The starting design is a 117-residue nanobody modelled against a DUF504 domain-containing protein from Candidatus Thermoplasmatota. Its CDR2 loop lies along a target strand and the adjoining loop, while CDR1, CDR3 and part of the framework gather around a target helix.

Target sequence: MVFPREVLNELRWHPTRSLDKAEITYEHRGAPGDVQVISGSEIVELGRSFFGTEESKIPYHRIRKIRLLGEKGETDKIWEFSP

Starting nanobody: QVQLQESGGGLVEAGGSLRLSCLGSGLTISSYAMGWFRQAPGKEREFVASIERSDGATNYADSVKGRFTISRDNAKNTVYLQMSSLKPEDTAVYYCAGARGSRIGVWGQGTQVTVSS

The two are predicted to dock like this:
Amino acid sequence: MVFPREVLNELRWHPTRSLDKAEITYEHRGAPGDVQVISGSEIVELGRSFFGTEESKIPYHRIRKIRLLGEKGETDKIWEFSP
Amino acid sequence: QVQLQESGGGLVEAGGSLRLSCLGSGLTISSYAMGWFRQAPGKEREFVASIERSDGATNYADSVKGRFTISRDNAKNTVYLQMSSLKPEDTAVYYCAGARGSRIGVWGQGTQVTVSS
């Protein structure tokens, strides 16, 4: 079992992958479909229980999907997480 | 201009301990998530440990969990890697790195750690 924080840290510190190439989908009530999608490039902090952007701190348990893009924009890998 | 400078490397016997230091000589360490990497001859540089700037959350490679501890002292502008129970497989050049946001933005020059027999 892999947790969202572990995936995000692996991508940030990976020698050949990049958090900048990830799309993160998380629960966000009020948004279309009750989710928000952001680029990993917006992440400024990977804390103990949350990831941070310049605007928000989002608990890891809200993350539903992490999609890693390849160099040509194709999907390289997807991690999905249950509520 | 050198912004991160590692020290504390050297020769140590298997089972021994060593503490590496990473001084922020040209930057303010407290503004970065800090990490340690290592590279053995003929291998790719690999992640060892990291520590976040705000809440101090840490992360470790499986190969070093329980043996290595990353810490920081913002007053001394320094990050440490305490290595214990060292194995010959830990032999490598160790690099300090700083990440601002989502990517690594600065690297140190490296310090050699050699673990004998």

Numbering runs sequentially along each chain and follows no antibody scheme. Binder A33, F37, F47, S50, A99 and I104 surround the target's helical W13, while binder E52 and R103 form salt bridges with target R12 and D20, respectively.

All structures and binding effects here are computed predictions, not experimental findings. Each mutant is made from and compared with the incumbent, the best design so far, and its mutations carry forward only if it takes over that role.

## Position 28

Binder T28, in CDR1, has no consistent contact with the target. What does T28D do?

The ranking hardly moves. Aspartate also stays clear of the target, so its charge probably has nothing to act on.

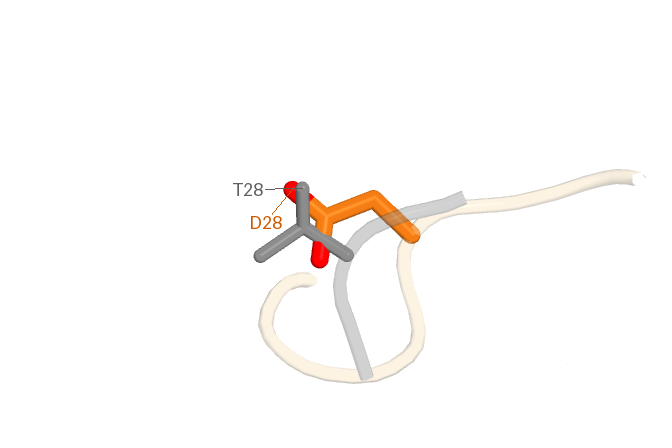
T28D has no target residue close enough to draw; close-ups show old side chains in gray, new ones in orange and target residues in blue. Here and below, any dashes link polar atoms that lie close in one sampled model; only those that persist from model to model count as bonds in the text.

## Position 52

In CDR2, E52 pairs with target R12 and rests against target L46. How does E52N fare?

It ranks far worse, and no reliable binding pose emerges. Asparagine is shorter and neutral, so losing the salt bridge is a likely cause.

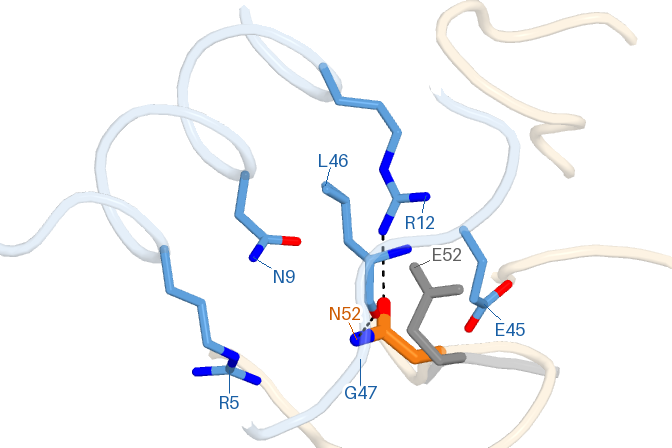
E52N with target R5, N9, R12, E45, L46 and G47.

## Position 57

A57, also in CDR2, lies against G47 and R48 in a target loop. What follows from A57E?

The result is a predicted loss. Glutamate forms a salt bridge with R48, but backbone hydrogen bonds from binder D55 to target R48 and binder T58 to target R5 disappear. The larger side chain may disturb a close fit.

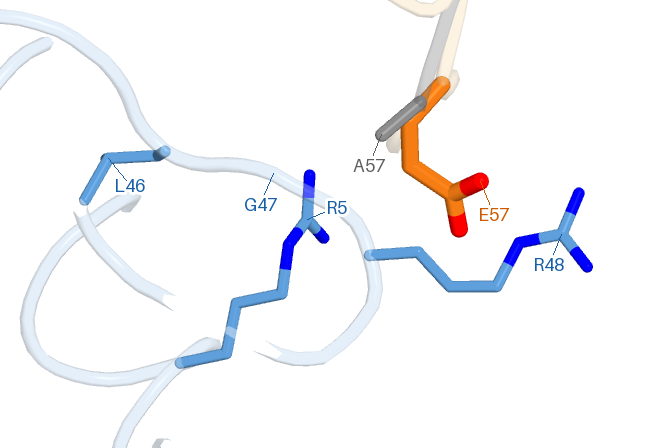
A57E with target R5, L46, G47 and R48.

## Positions 34 and 103

M34 in CDR1 grazes target W13, and R103 in CDR3 pairs with target D20. How do M34G and R103W perform together?

This mutant is inferior by the score. Glycine remains marginal to W13, while tryptophan touches D20 without a salt bridge. Either mutation could be responsible.

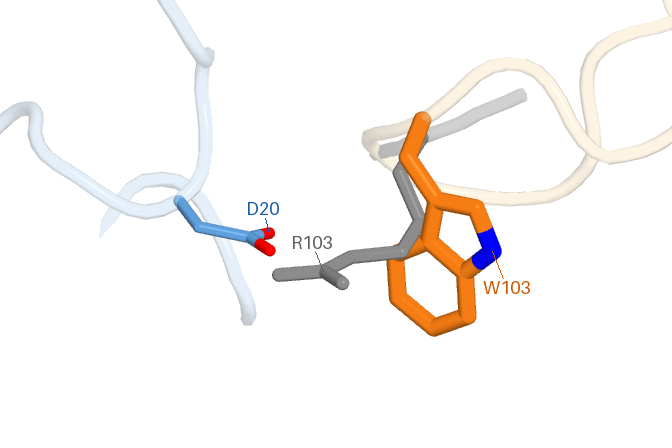
R103W with target D20.

## Position 56

G56 in CDR2 only brushes target R48. What is the effect of G56Y?

The mutant ranks better and becomes the incumbent. Tyrosine scarcely reaches R48 either, but binder E52 gains a hydrogen bond to the backbone of target L46. Any benefit may therefore be indirect, through the shape of the loop.

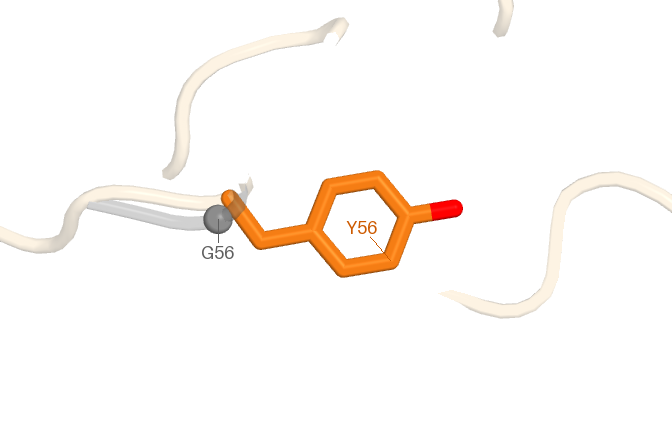
G56Y, with no target residue near enough to draw.

## Positions 52 and 56

Binder E52 now engages target R12 and L46, close to the like-charged E45, while Y56 skims R48. Where does E52D with Y56G rank?

It comes out about level with the incumbent. Aspartate keeps the salt bridge and the bond to the L46 backbone, and binder D55 settles against R48. The mutations might offset each other, but charge seems to matter more than length at 52.

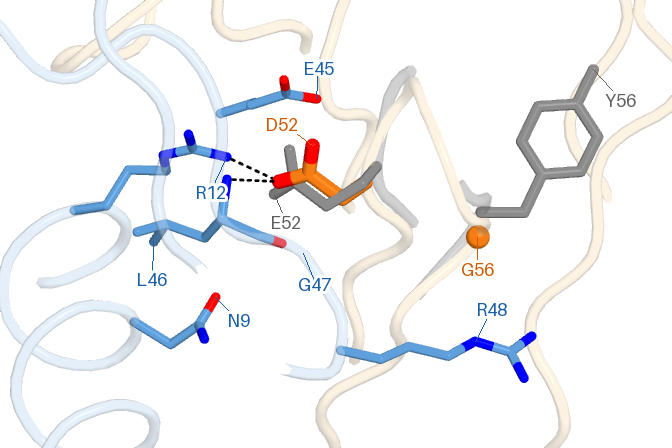
E52D and Y56G with target N9, R12, E45, L46, G47 and R48.

## Position 53

R53 in CDR2 makes only glancing contact with V44 and E45 on the target strand. What does R53W bring?

It is predicted to bind better and takes over as incumbent. Tryptophan hydrogen-bonds to the V44 backbone and lies against E45, which binder E52 now touches too. The broad ring probably covers the strand better than a flexible arginine.

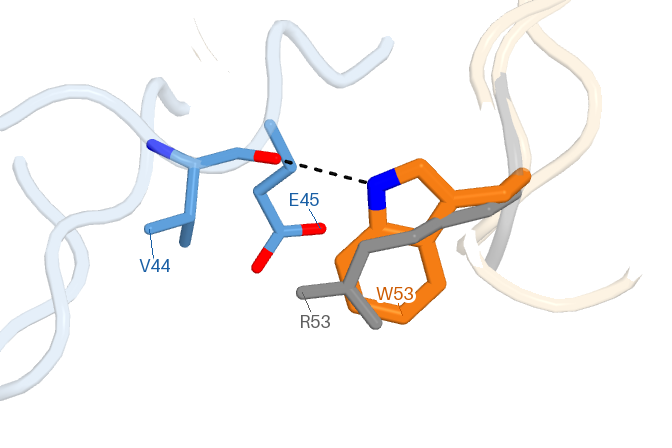
R53W with target V44 and E45.

## Position 103

Binder R103 still forms its salt bridge with target D20. How does R103W fare alone?

It is expected to hurt. Tryptophan finds no stable contact, and binder S102 loses touch with target S41. The lost charge pair may contribute, as may awkward bulk in CDR3.

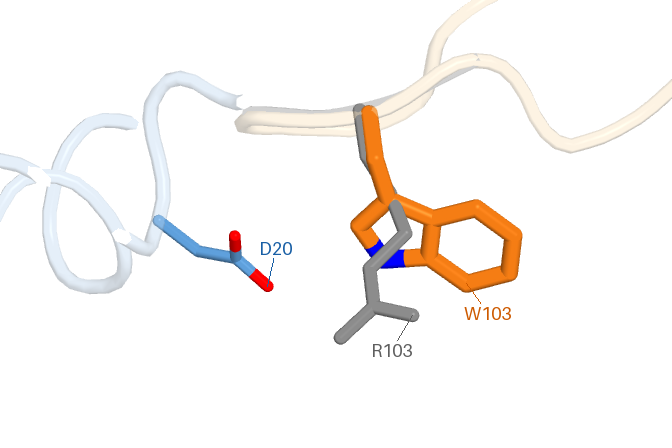
R103W, made on its own, with target D20.

## Position 33

A33 in CDR1 sits against target W13. What happens with A33S?

The mutant ranks worse. Serine keeps that contact and adds a hydrogen bond to target R12, so the contacts do not explain the result. A partly buried hydroxyl may cost more than its bond returns.

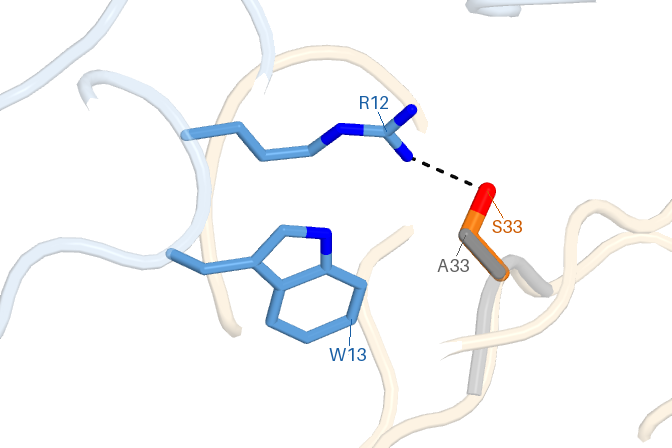
A33S with target R12 and W13.

## Position 35

G35 in CDR1 hardly reaches target W13. How does G35V compare?

A predicted gain makes this the new incumbent. Valine meets W13, plausibly filling a gap with nonpolar surface, while binder A33 and S50 lose their hold on the ring. Elsewhere, binder D55 reaches target F50, and binder R100 pairs with target E54.

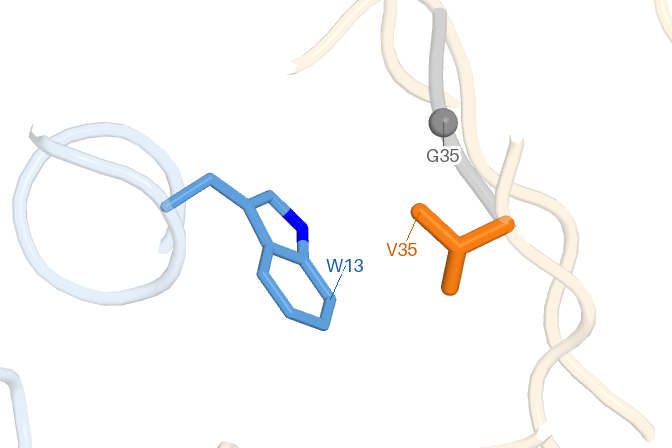
G35V with target W13.

## Position 54

Binder S54, in CDR2, hydrogen-bonds to target E45. What comes of S54L?

It is predicted to bind far worse. Leucine touches E45 but has no hydroxyl to offer it. Binder W53 leaves E45, R100 loses its salt bridge, and G101 loses a backbone bond to target V44. Although binder S50 regains W13, the added bulk seems to unsettle both CDR2 and CDR3.

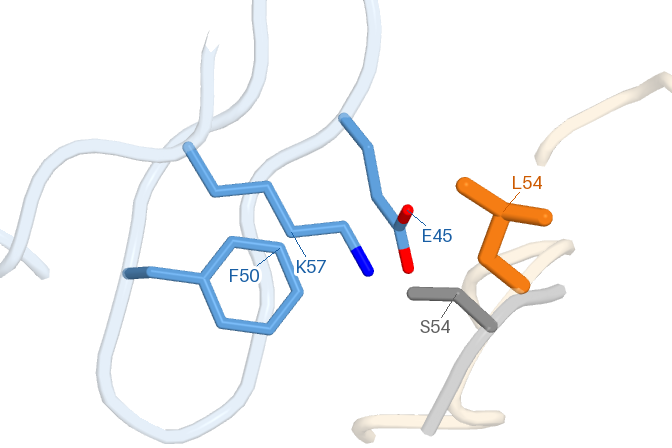
S54L with target E45, F50 and K57.

## Position 103 again

In this incumbent, binder R103 hydrogen-bonds to the backbone of target S41 instead of pairing with D20. How does R103N rank?

There is no appreciable change. Asparagine makes no lasting contact, suggesting that arginine is dispensable in this pose and that the earlier tryptophan result may reflect bulk or a different setting.

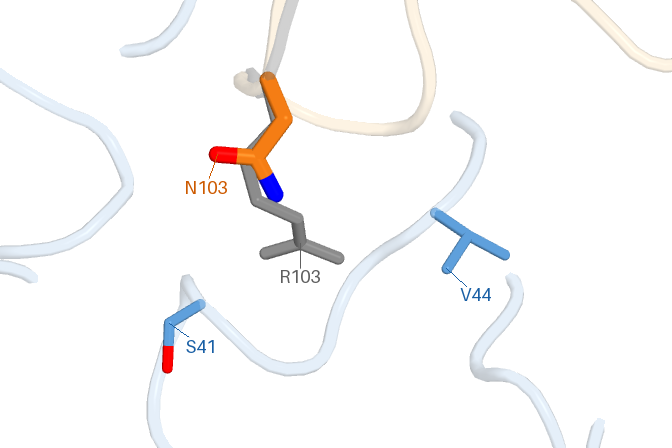
R103N with target S41 and V44.

## Position 59

N59 in CDR2 rests on N9 of the target helix. What does N59Y change?

By the score, the two designs are about equal. Tyrosine touches target R5, N9 and L46, and hydrogen-bonds to R5 and the backbone of L46 and G47. However, binder T58 and G101 lose their backbone bonds to R5 and R12, so gains and losses may cancel.

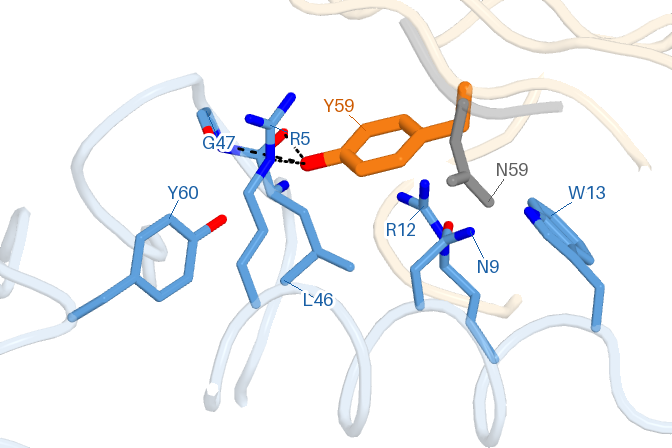
N59Y with target R5, N9, R12, W13, L46, G47 and Y60.

## Position 58

T58 in CDR2 bonds to target R5 through its own backbone. What is the outcome of T58S?

The mutant ranks much like the incumbent. Serine retains the bond, which presumably has no need of threonine's methyl group.

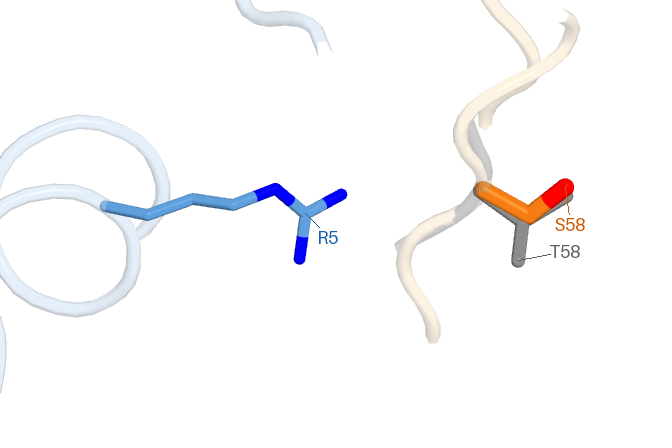
T58S with target R5.

## Position 55

D55 in CDR2 lies against target G47 and F50 and hydrogen-bonds with R48. How does D55S do?

A loss is predicted. Serine keeps a backbone bond to R48 and adds bonds to target E45, but leaves G47 and F50. Binder W53 stops lying against the strand, and S54 loses its E45 bond. Aspartate probably helps hold CDR2 in register.

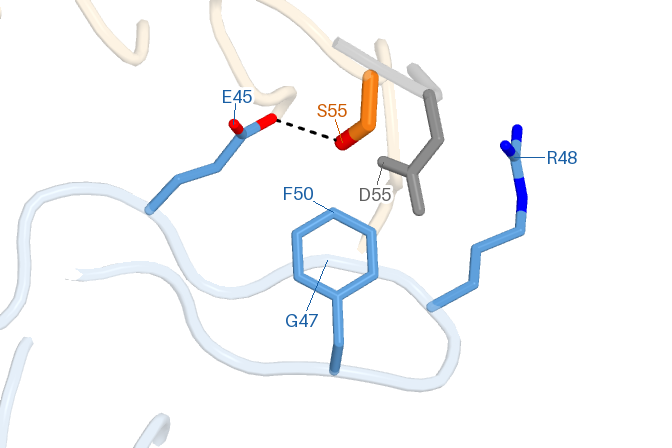
D55S with target E45, G47, R48 and F50.

## Positions 33 and 50

Binder A33 now only grazes target R12, and S50 in CDR2 just skirts target W13. What do A33G and S50I do together?

The pair is superior by the score and becomes the incumbent. Isoleucine presses against W13, glycine makes no regular contact, and binder I104 leaves W13. Better nonpolar packing is a plausible reason, though neither mutation is tested alone.

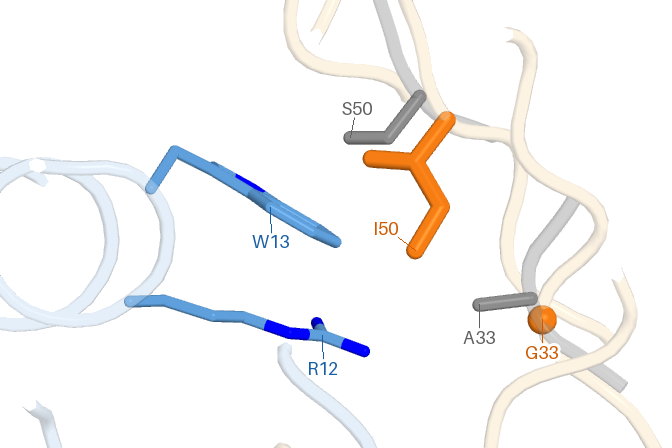
S50I and A33G with target R12 and W13.

## Positions 52 and 100

Binder E52 pairs with target R12 and contacts E45 and L46, while R100 in CDR3 pairs with target E54. How does E52G with R100H fare?

It ranks far worse, with no trustworthy pose. The effects cannot be separated, but the result resembles that of E52N, which also removes the negative charge.

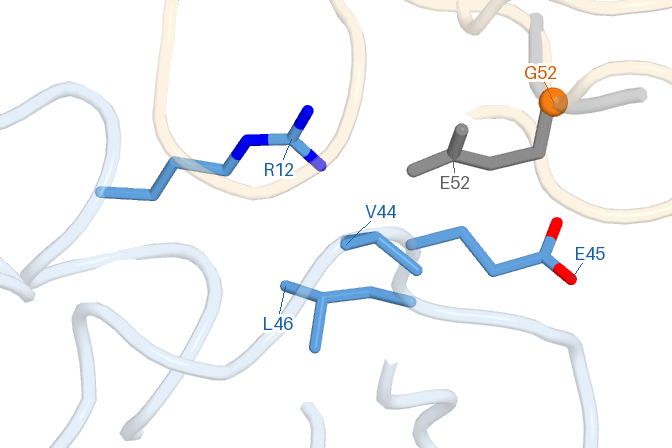
E52G, laid onto the earlier design's pose, with target R12, V44, E45 and L46.

## Position 100

Binder R100 has its salt bridge with E54 in a target loop. What does R100K do?

Predicted binding is essentially unchanged. Lysine loses the bridge and only brushes target I43 and V44, so that charge pair appears to add little.

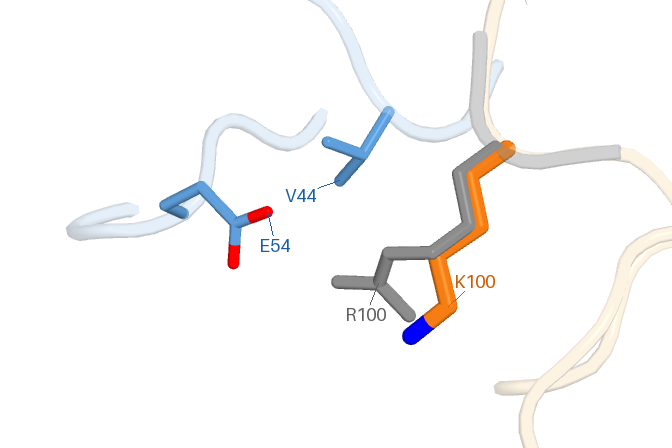
R100K with target V44 and E54.

## What the target wants

The best design overall carries A33G, G35V, S50I, R53W and G56Y. It ranks far better than the start, and its interface is predicted with confidence.

Final nanobody: QVQLQESGGGLVEAGGSLRLSCLGSGLTISSYGMVWFRQAPGKEREFVAIIEWSDYATNYADSVKGRFTISRDNAKNTVYLQMSSLKPEDTAVYYCAGARGSRIGVWGQGTQVTVSS

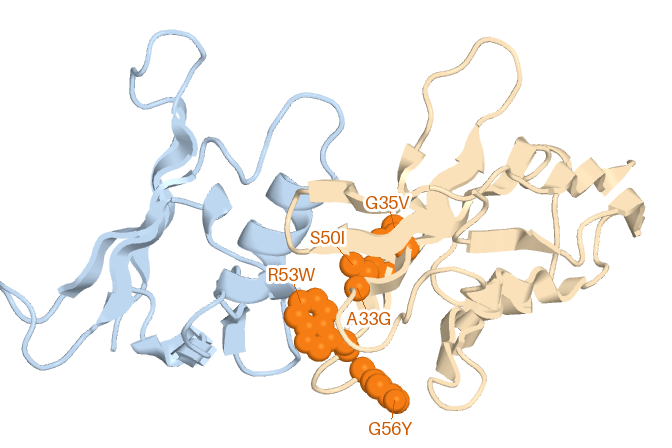
The final complex, with the target in pale blue, the binder in pale orange and side chains that differ from the start as orange spheres.

The predictions favor nonpolar walls around target W13, supplied by binder V35, F37, F47 and I50, with alanine or glycine at 33. They also favor an acidic residue at binder 52 to pair with target R12.

Along target V44 to F50, the preferred CDR2 has a broad aromatic at 53, a small hydrogen-bond donor at 54, aspartate at 55 and a small side chain at 57. Tyrosine at 56 seems to help indirectly. Backbone bonds from binder T58 and G101 hold target R5, R12 and V44, while positions 28, 58, 59, 100 and 103 each tolerate a different side chain.

The predictions argue against removing the charge at 52, placing leucine at 54 or tryptophan at 103, and using serine at 33 or 55. They also discourage gaining a salt bridge at the expense of backbone bonds, as glutamate does at 57.